# Shaping a minibinder against DinB

This site on the damage-inducible protein DinB, from Cyclobacteriaceae, poses a mixed chemical problem. Its helical surface offers nonpolar side chains to bury, but histidine, glutamine and charged residues lie close by. A binder has to cover the former while accommodating the latter. All structures and outcomes here are model predictions, untested by experiment.

Target sequence: MGSSDLKAQTYFFDQFPDVWKRSMSNSRELAEAMPANLYDYKPTPEAMSFGDQILHIASNISYLTATINGERKSFFEKEDSQSLDKDSIIEILDAANNYVLELIKETEKSQLDEEIVFANENMTKENIFYLLRGHQTHHRGQCLVYLRLNGIKAPGYVGW

Starting binder, 94 residues: DDDDDDDDDDELTEEERELLKQLLSFWDAYYNGDDDEDGEEIEALLEMAMEIMQAMMDVIEERANNEEISSVFRELLETLADMIEELERRLRKH

Here is the predicted structure of the unmutated complex.
């Protein structure tokens, strides 16, 4: 029989929790590296501010995890986002990332193969966890650009 | 100020700064565009991404001895490559 599902589930349990922890740490390091007075920085007038880029990671986590457990978890109110300071934004990022880590730890082997509909495609819950990592990587990359445009060096990249 | 000071190697050149702004503009068009699945628009995005990718590869090569700068562009290049692959997939649907 196909052992492909078994191999994927082994990766999820054996490796992915550490992959996610590194992803969390990388994002937090970038958020810490940006000085508080630059959280309102926009590289162009149309762009999101740096703070909004970090909050967008949390919003994406809210969106994707709702597809996993059927419950929308909110980490901040959008109406309040412009009044949040650096420390609050980092707390929100931490809360969102830790929520994903909790979901990873709570996931049973039989649950990974559960199908859901995402973007008009049938996917597994396992696929959604990997989308979470991919989305954070992309938005972390955007935050990295904000840092470099302001001459701020971040810790070295750690792929895995 | 025509000093070739190695202490300033970690600063982005004006061209590198403009390249990063172009990348952000591309990301905005890619994620938040209000246009759906027009083959000409997908081709335009793909052409923009390919030009940015080539420029980023040039920076990585020129900055090979500066890990701080080249590693940033390598990370961004990997993300861009994923988006190019997805744009090519979308274009084949047309």
């Amino acid at each position: 029989m196909g052992s492909s599902d078994l191999k994927a589930q082994t990766y999820f349990f054996d490796q992915f929790p550490d992959v996610w922890k590194r992803s969390m740490s990388n994002s937090r390091e970038l958020a810490e590296a940006m000085p508080a007075n630059l959280y309102d920085y926009k590289p162009t007038p149309e762009a999101m501010s740096f703070g909004d880029q970090i909050l967008h990671i949390a919003s994406n986590i809210s969106y994707l995890t709702a597809t996993i457990n059927g419950e929308r978890k909110s980490f901040f109110e959008k109406e309040d986002s412009q009044s949040l300071d650096k420390d609050s934004i980092i707390e929100i990022l931490d809360a969102a990332n830790n929520y994903v880590l909790e979901l990873i730890k709570e996931t049973e082997k039989s649950q990974l193969d559960e199908e859901i509909v995402f973007a008009n495609e049938n996917m597994t819950k396992e696929n959604i966890f990997y989308l979470l990592r991919g989305h954070q990587t992309h938005h972390r990359g955007q935050c990295l650009v904000y840092l470099r445009l302001n001459g701020i060096k971040a810790p070295g990249y750690v792929g895995w | 100020d025509d000093d070739d000071d190695d202490d300033d190697d970690d600063e982005l050149t004006e061209e590198e700064r403009e390249l990063l702004k172009q990348l952000l503009s591309f990301w905005d068009a890619y994620y938040n565009g209000d246009d759906d699945e027009d083959g000409e628009e997908i081709e335009a995005l793909l052409e923009m991404a390919m030009e940015i990718m080539q420029a980023m590869m040039d920076v990585i090569e020129e900055r090979a001895n500066n890990e701080e700068i080249s590693s940033v562009f390598r990370e961004l290049l990997e993300t861009l490559a994923d988006m190019i692959e997805e744009l090519e997939r979308r274009l084949r649907k047309h």

The binder's helix 2 lays Leu20, Leu24 and Trp27 around target Val145, while helix 4 runs past target His138, Gly141 and Arg148. Every substitution is in the binder, and each variant is compared with its parent, the best design so far.

## Leu20→Phe, Lys21→Gly, Glu68→Lys

Q: Do these substitutions weaken predicted binding?

A: Yes, greatly, and no reliable pose emerges. In the parent, Leu20 rests on target Val145 and Leu149, and Glu68 on target Lys153. Crowding from phenylalanine, a helix loosened by glycine or repulsion between lysines could each contribute.

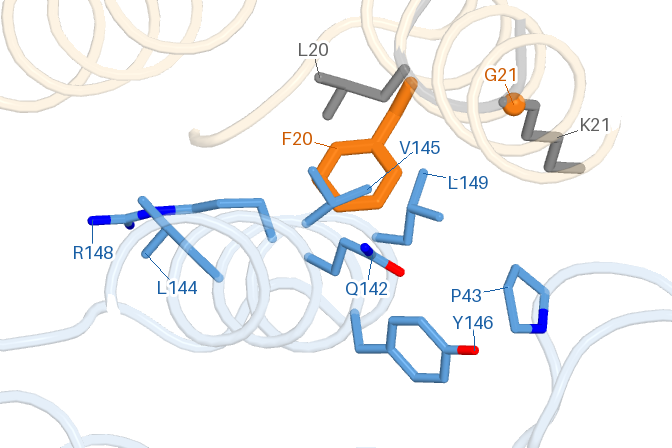
Leu20→Phe and Lys21→Gly laid onto the parent's pose near target Val145 and Leu149, with old side chains gray, new ones orange and target residues blue. These views use one predicted model apiece and draw its polar contacts as dashes; some don't hold up in repeat predictions, and the text doesn't count them.

## Glu67→Pro, Glu68→Gln, Val72→Thr

Q: Are these tolerated without loss of predicted affinity?

A: Yes, and it even improves. Pro67 reaches target Tyr157, which Glu67 does not steadily touch. Gln68 stays against target Lys153, Thr72 keeps valine's contacts with target Leu144 and Arg148, and binder Arg89 gains a salt bridge to target Glu121. The credit is shared, and this variant becomes the parent.

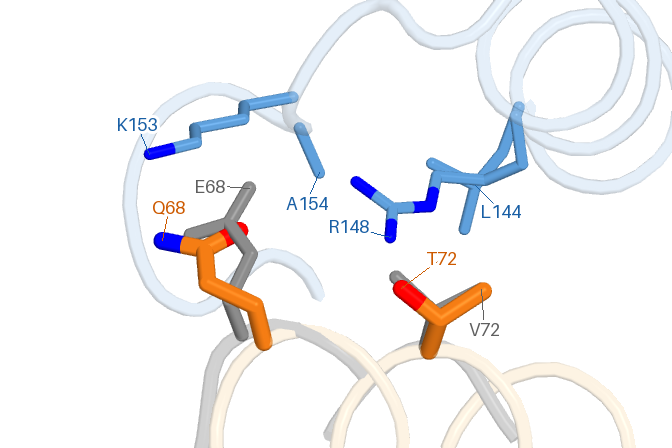
Glu68→Gln and Val72→Thr beside target Leu144, Arg148 and Lys153.

## Trp27→Phe

Q: How does this affect the computed favourability of binding?

A: It goes down. Tryptophan covers target Gly141, Gln142 and Val145, whereas phenylalanine holds only Gln142. In this parent, the smaller ring appears to leave useful surface uncovered.

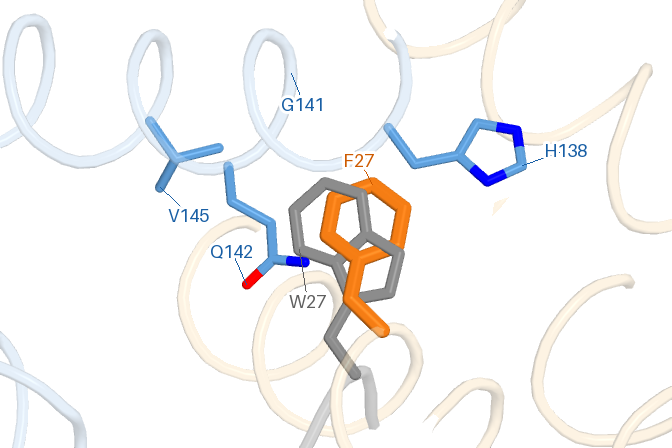
Trp27→Phe near target Gly141, Gln142 and Val145.

## Arg17→Ile, Ile69→Trp, Thr79→Gln

Q: Consider these three. Do they raise, lower or preserve modelled binding?

A: They lower it sharply, leaving the docking uncertain. Isoleucine cannot make Arg17's hydrogen bond to the backbone of target Leu149. The other substitutions add bulk near target Arg148 and His138, so no single cause stands out.

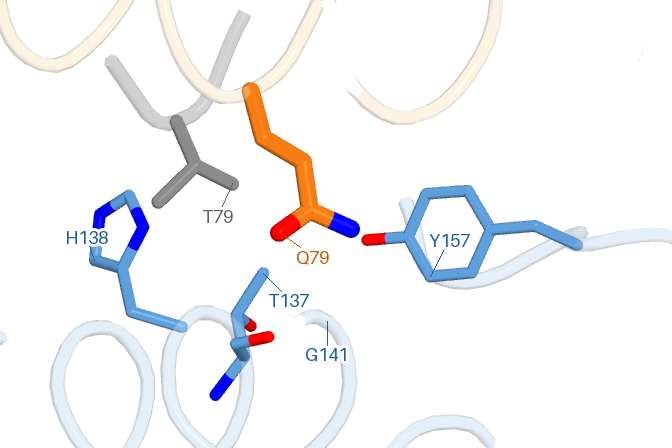
Thr79→Gln near target Thr137, His138 and Gly141.

## Asp10→Arg, Lys21→Ala

Q: Is this expected to be a weaker binder?

A: Yes, much weaker, with no dependable placement. Asp10 forms a salt bridge with target Lys153, so arginine may turn attraction into repulsion. Lys21 only grazes target Pro43 and Leu149, though its replacement could also matter.

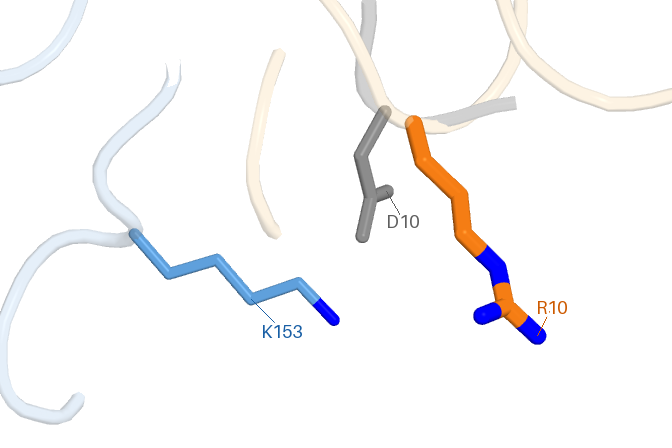
Asp10→Arg laid onto the parent's pose beside target Lys153.

## Leu24→Arg

Q: Is this tolerated without loss of predicted affinity?

A: No, a great deal is lost, and the complex cannot be modelled with confidence. Leu24 nestles among target Pro43, Gln142, Val145 and Tyr146. A long, charged side chain probably cannot be buried in this largely nonpolar hollow.

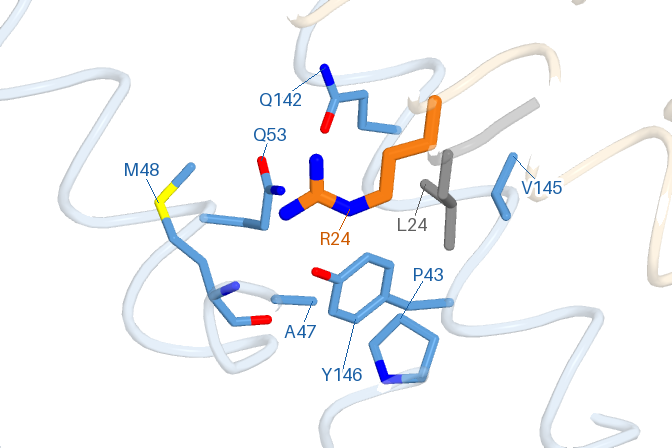
Leu24→Arg among target Pro43, Gln142, Val145 and Tyr146.

## Trp27→Phe, Ile69→Val

Q: What happens to the computed favourability of binding?

A: It falls steeply, and no convincing pose remains. Trp27→Phe alone already costs something in this parent. Ile69 merely brushes target Arg148, so the contacts do not explain the deeper drop.

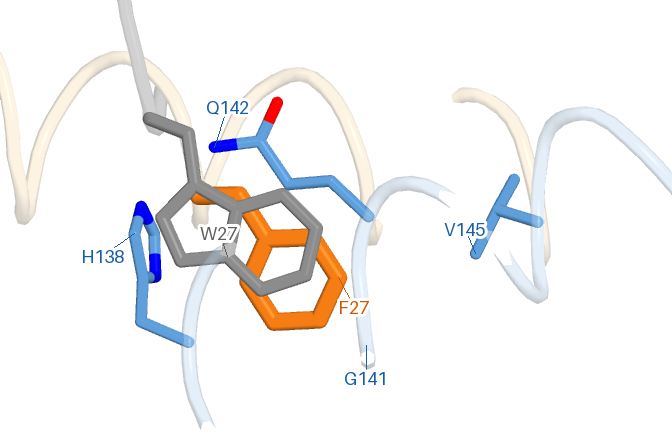
Trp27→Phe alongside target His138, Gly141, Gln142 and Val145.

## Asp10→Ser, Trp27→Ser

Q: Does this pair raise, lower or preserve modelled binding?

A: It lowers it. Ser10 keeps the backbone hydrogen bond to target Arg148 but loses the salt bridge to target Lys153. Ser27 only skims target His138 and Gln142, giving up the ring's packing. Either loss could account for the decline.

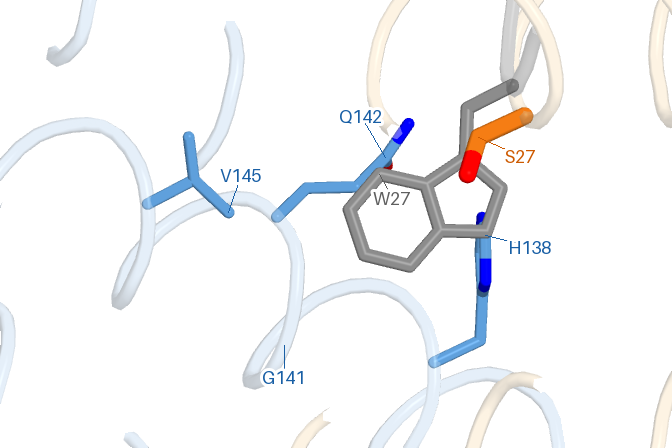
Trp27→Ser near target His138, Gly141, Gln142 and Val145.

## Lys21→Phe, Tyr31→Asp, Asp82→Gln

Q: Do these make a weaker binder in the prediction?

A: No, a stronger one, which becomes the parent. Phe21 presses on target Pro43 and Leu149, where lysine makes only glancing contact. Asp31 keeps tyrosine's hydrogen bond to target His138 and also packs against it, while Gln82 just reaches target Thr137. Nonpolar burial by Phe21 plausibly helps, although contacts shift elsewhere too: binder Leu24 leaves target Gln142 and Tyr146, and binder Trp27 gains target His138.

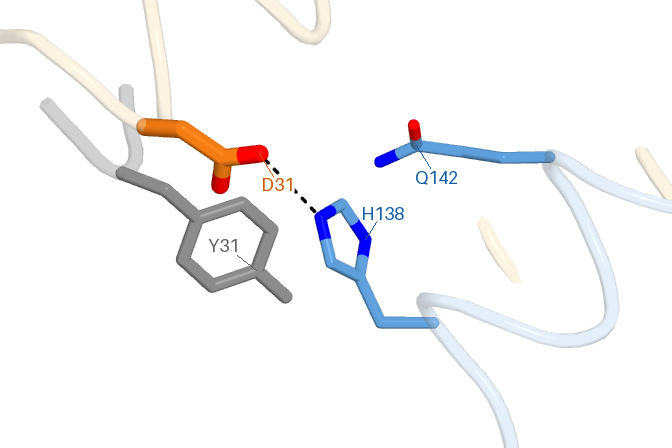
Tyr31→Asp beside target His138 and Gln142.

## Thr79→Val

Q: Is this tolerated without loss of predicted affinity?

A: Yes, affinity is expected to rise, and Val79 is carried forward. Both residues lightly touch target Thr137 and His138, and valine also grazes Gly141. The contacts change little, but exchanging a hydroxyl for a methyl may make this position cheaper to bury.

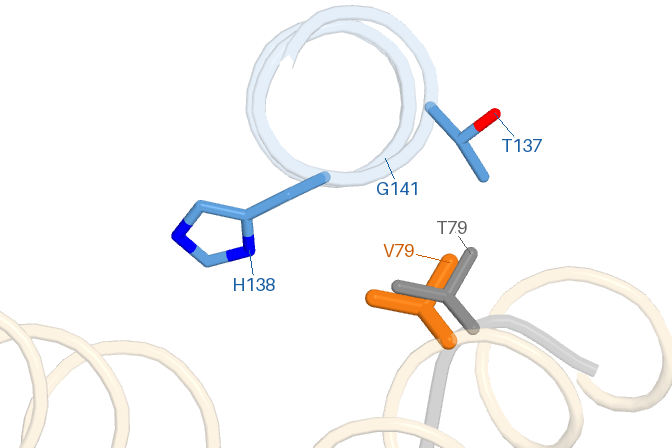
Thr79→Val facing target Thr137, His138 and Gly141.

## Phe21→Asn, Asp31→Ser, Arg89→Phe

Q: How do these affect the computed favourability of binding?

A: It goes down. Asn21 gives up the ring's packing on target Pro43, Thr44 and Leu149, and Ser31 loses the hydrogen bond to target His138. Phe89 touches target Glu121 but cannot form arginine's salt bridge. Their separate costs are unknown.

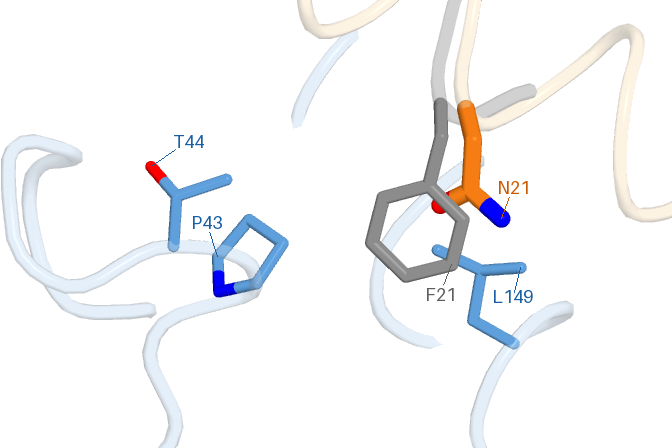
Phe21→Asn near target Pro43, Thr44 and Leu149.

## Asp10→Glu, Leu20→Tyr, Leu76→Phe

Q: Consider this set. Does it raise, lower or preserve modelled binding?

A: It lowers it greatly. Glu10 keeps its charge yet loses the salt bridge to target Lys153 and the hydrogen bond to target Arg148. Both rings retain the leucines' contacts around target Val145, but binder Gln68 loses hydrogen bonds to target Arg148 and Ala154. The added bulk may be nudging neighbours out of place.

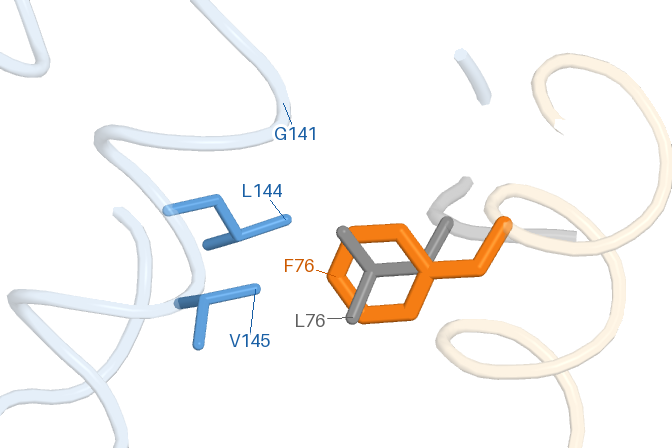
Leu76→Phe against target Gly141, Leu144 and Val145.

## Trp27→Phe, Gln82→Glu

Q: Does this pair weaken predicted binding?

A: No, it strengthens it, and both substitutions are kept. Glu82 forms a salt bridge with target Arg133, which glutamine cannot do. Phe27 loses target Val145 but holds His138, Gly141 and Gln142, more than it manages in the earlier parent. The salt bridge may outweigh the ring's cost, or the new surroundings may suit phenylalanine better.

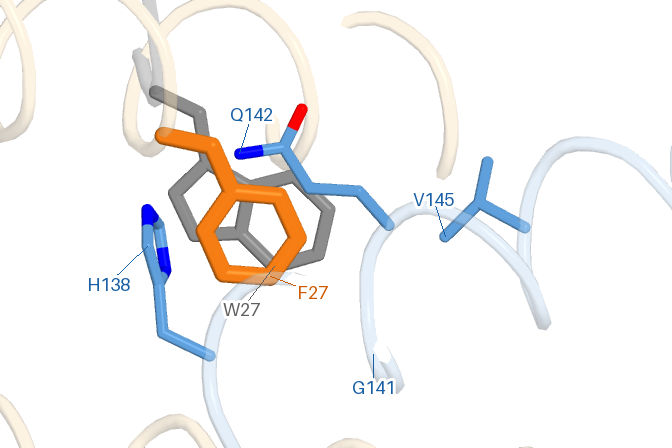
Trp27→Phe against target His138, Gly141 and Gln142, with Val145 nearby.

## Phe21→Lys, Lys93→Arg

Q: Are these tolerated without loss of predicted affinity?

A: No, affinity is lost in the model. Arg93 preserves lysine's salt bridge to target Glu121. Lys21 abandons target Pro43 and Thr44 and scarcely reaches Leu149, making the missing ring the likelier cause.

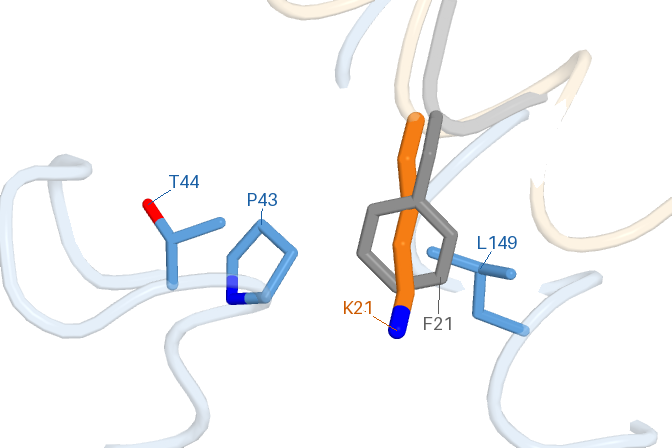
Phe21→Lys near target Pro43, Thr44 and Leu149.

## Tyr30→Asn

Q: How does this affect the computed favourability of binding?

A: It drops sharply. Tyr30 only brushes target His138, and asparagine makes no steady contact. Yet binder Phe27 and Asp31 both lose their hold on that histidine, suggesting that tyrosine supports its neighbours. A residue with little direct contact can still matter greatly.

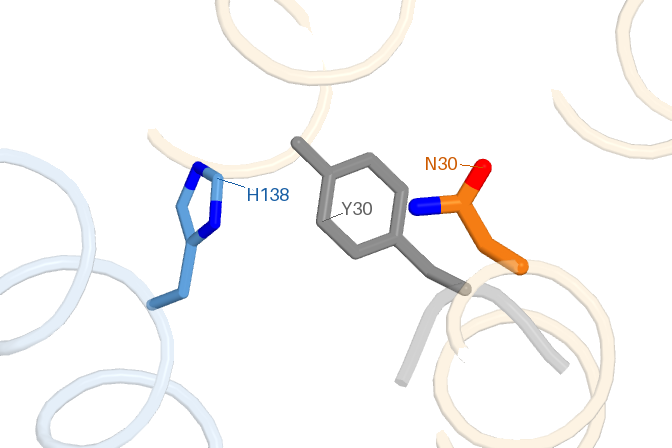
Tyr30→Asn near target His138.

## Glu11→Ala, Ile69→Val, Glu78→Asp

Q: Do these raise, lower or preserve modelled binding?

A: They roughly preserve it, and the parent stays. Position 11 has no steady partner either way, Val69 grazes target Arg148 as isoleucine does, and Asp78 loses only a faint touch on target Tyr157. A new hydrogen bond from binder Thr72 to target Arg148 brings no clear net gain.

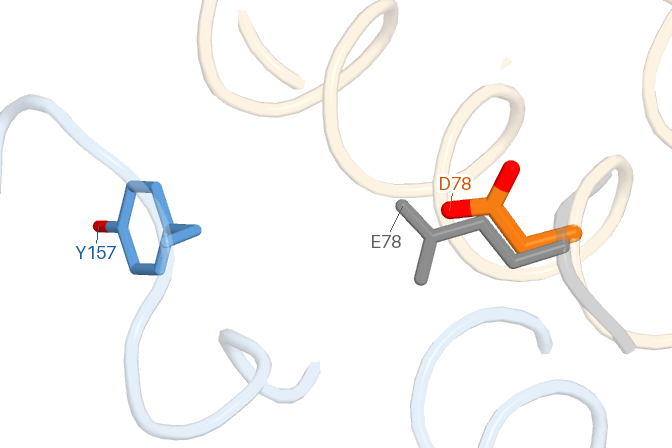
Glu78→Asp near target Tyr157.

## Arg17→Lys, Phe21→Leu, Gln22→Arg

Q: Is this expected to be a weaker binder?

A: Yes, weaker. Lys17 leans on target Leu149 without arginine's hydrogen bond to its backbone. Leu21 hardly reaches target Pro43 and Leu149, and position 22 stays clear of the target. Keeping charge or nonpolar character seems insufficient when shape changes.

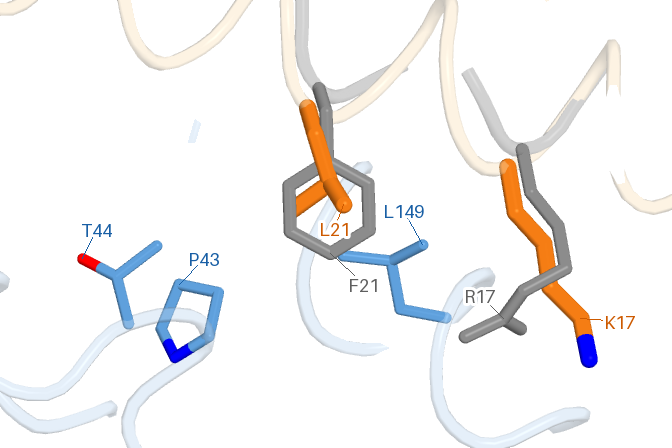
Phe21→Leu and Arg17→Lys near target Pro43, Thr44 and Leu149.

## The resulting design

The best design is the Trp27→Phe, Gln82→Glu variant, which also carries Phe21, Asp31, Pro67, Gln68, Thr72 and Val79. It is predicted to bind far better than the start, with a confidently modelled interface.

Its sequence: DDDDDDDDDDELTEEERELLFQLLSFFDAYDNGDDDEDGEEIEALLEMAMEIMQAMMDVIEERANNPQISSTFRELLEVLAEMIEELERRLRKH

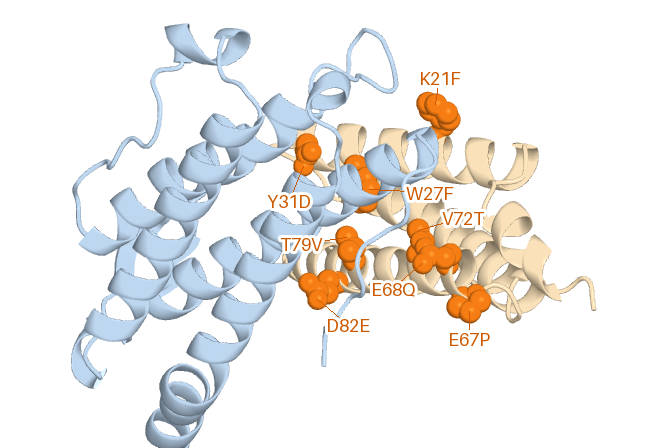
The whole complex, with the target pale blue, the binder pale orange and side chains that differ from the start as orange spheres.

## What this target wants

The predictions favour a nonpolar centre of closely matched size: binder Leu20, Leu24 and Leu76 around target Val145, Phe21 across target Pro43, Thr44 and Leu149, and Val79 by target Thr137. Near target His138, they favour a ring at binder position 27, a hydrogen-bonding side chain such as Asp31, and the supporting Tyr30. Whether phenylalanine suits position 27 depends on the accompanying residues.

Around the rim, they favour complementary polar groups. Binder Asp10 pairs with target Lys153, Glu82 with target Arg133, and Lys93 with target Glu121, while binder Arg17 hydrogen-bonds to the backbone of target Leu149.

The clearest things to avoid are arginine at binder position 24 and asparagine at 30. Combined substitutions also argue, less directly, against rings at 20 and 76, replacing Asp10 or Arg17, and giving up the ring at 21.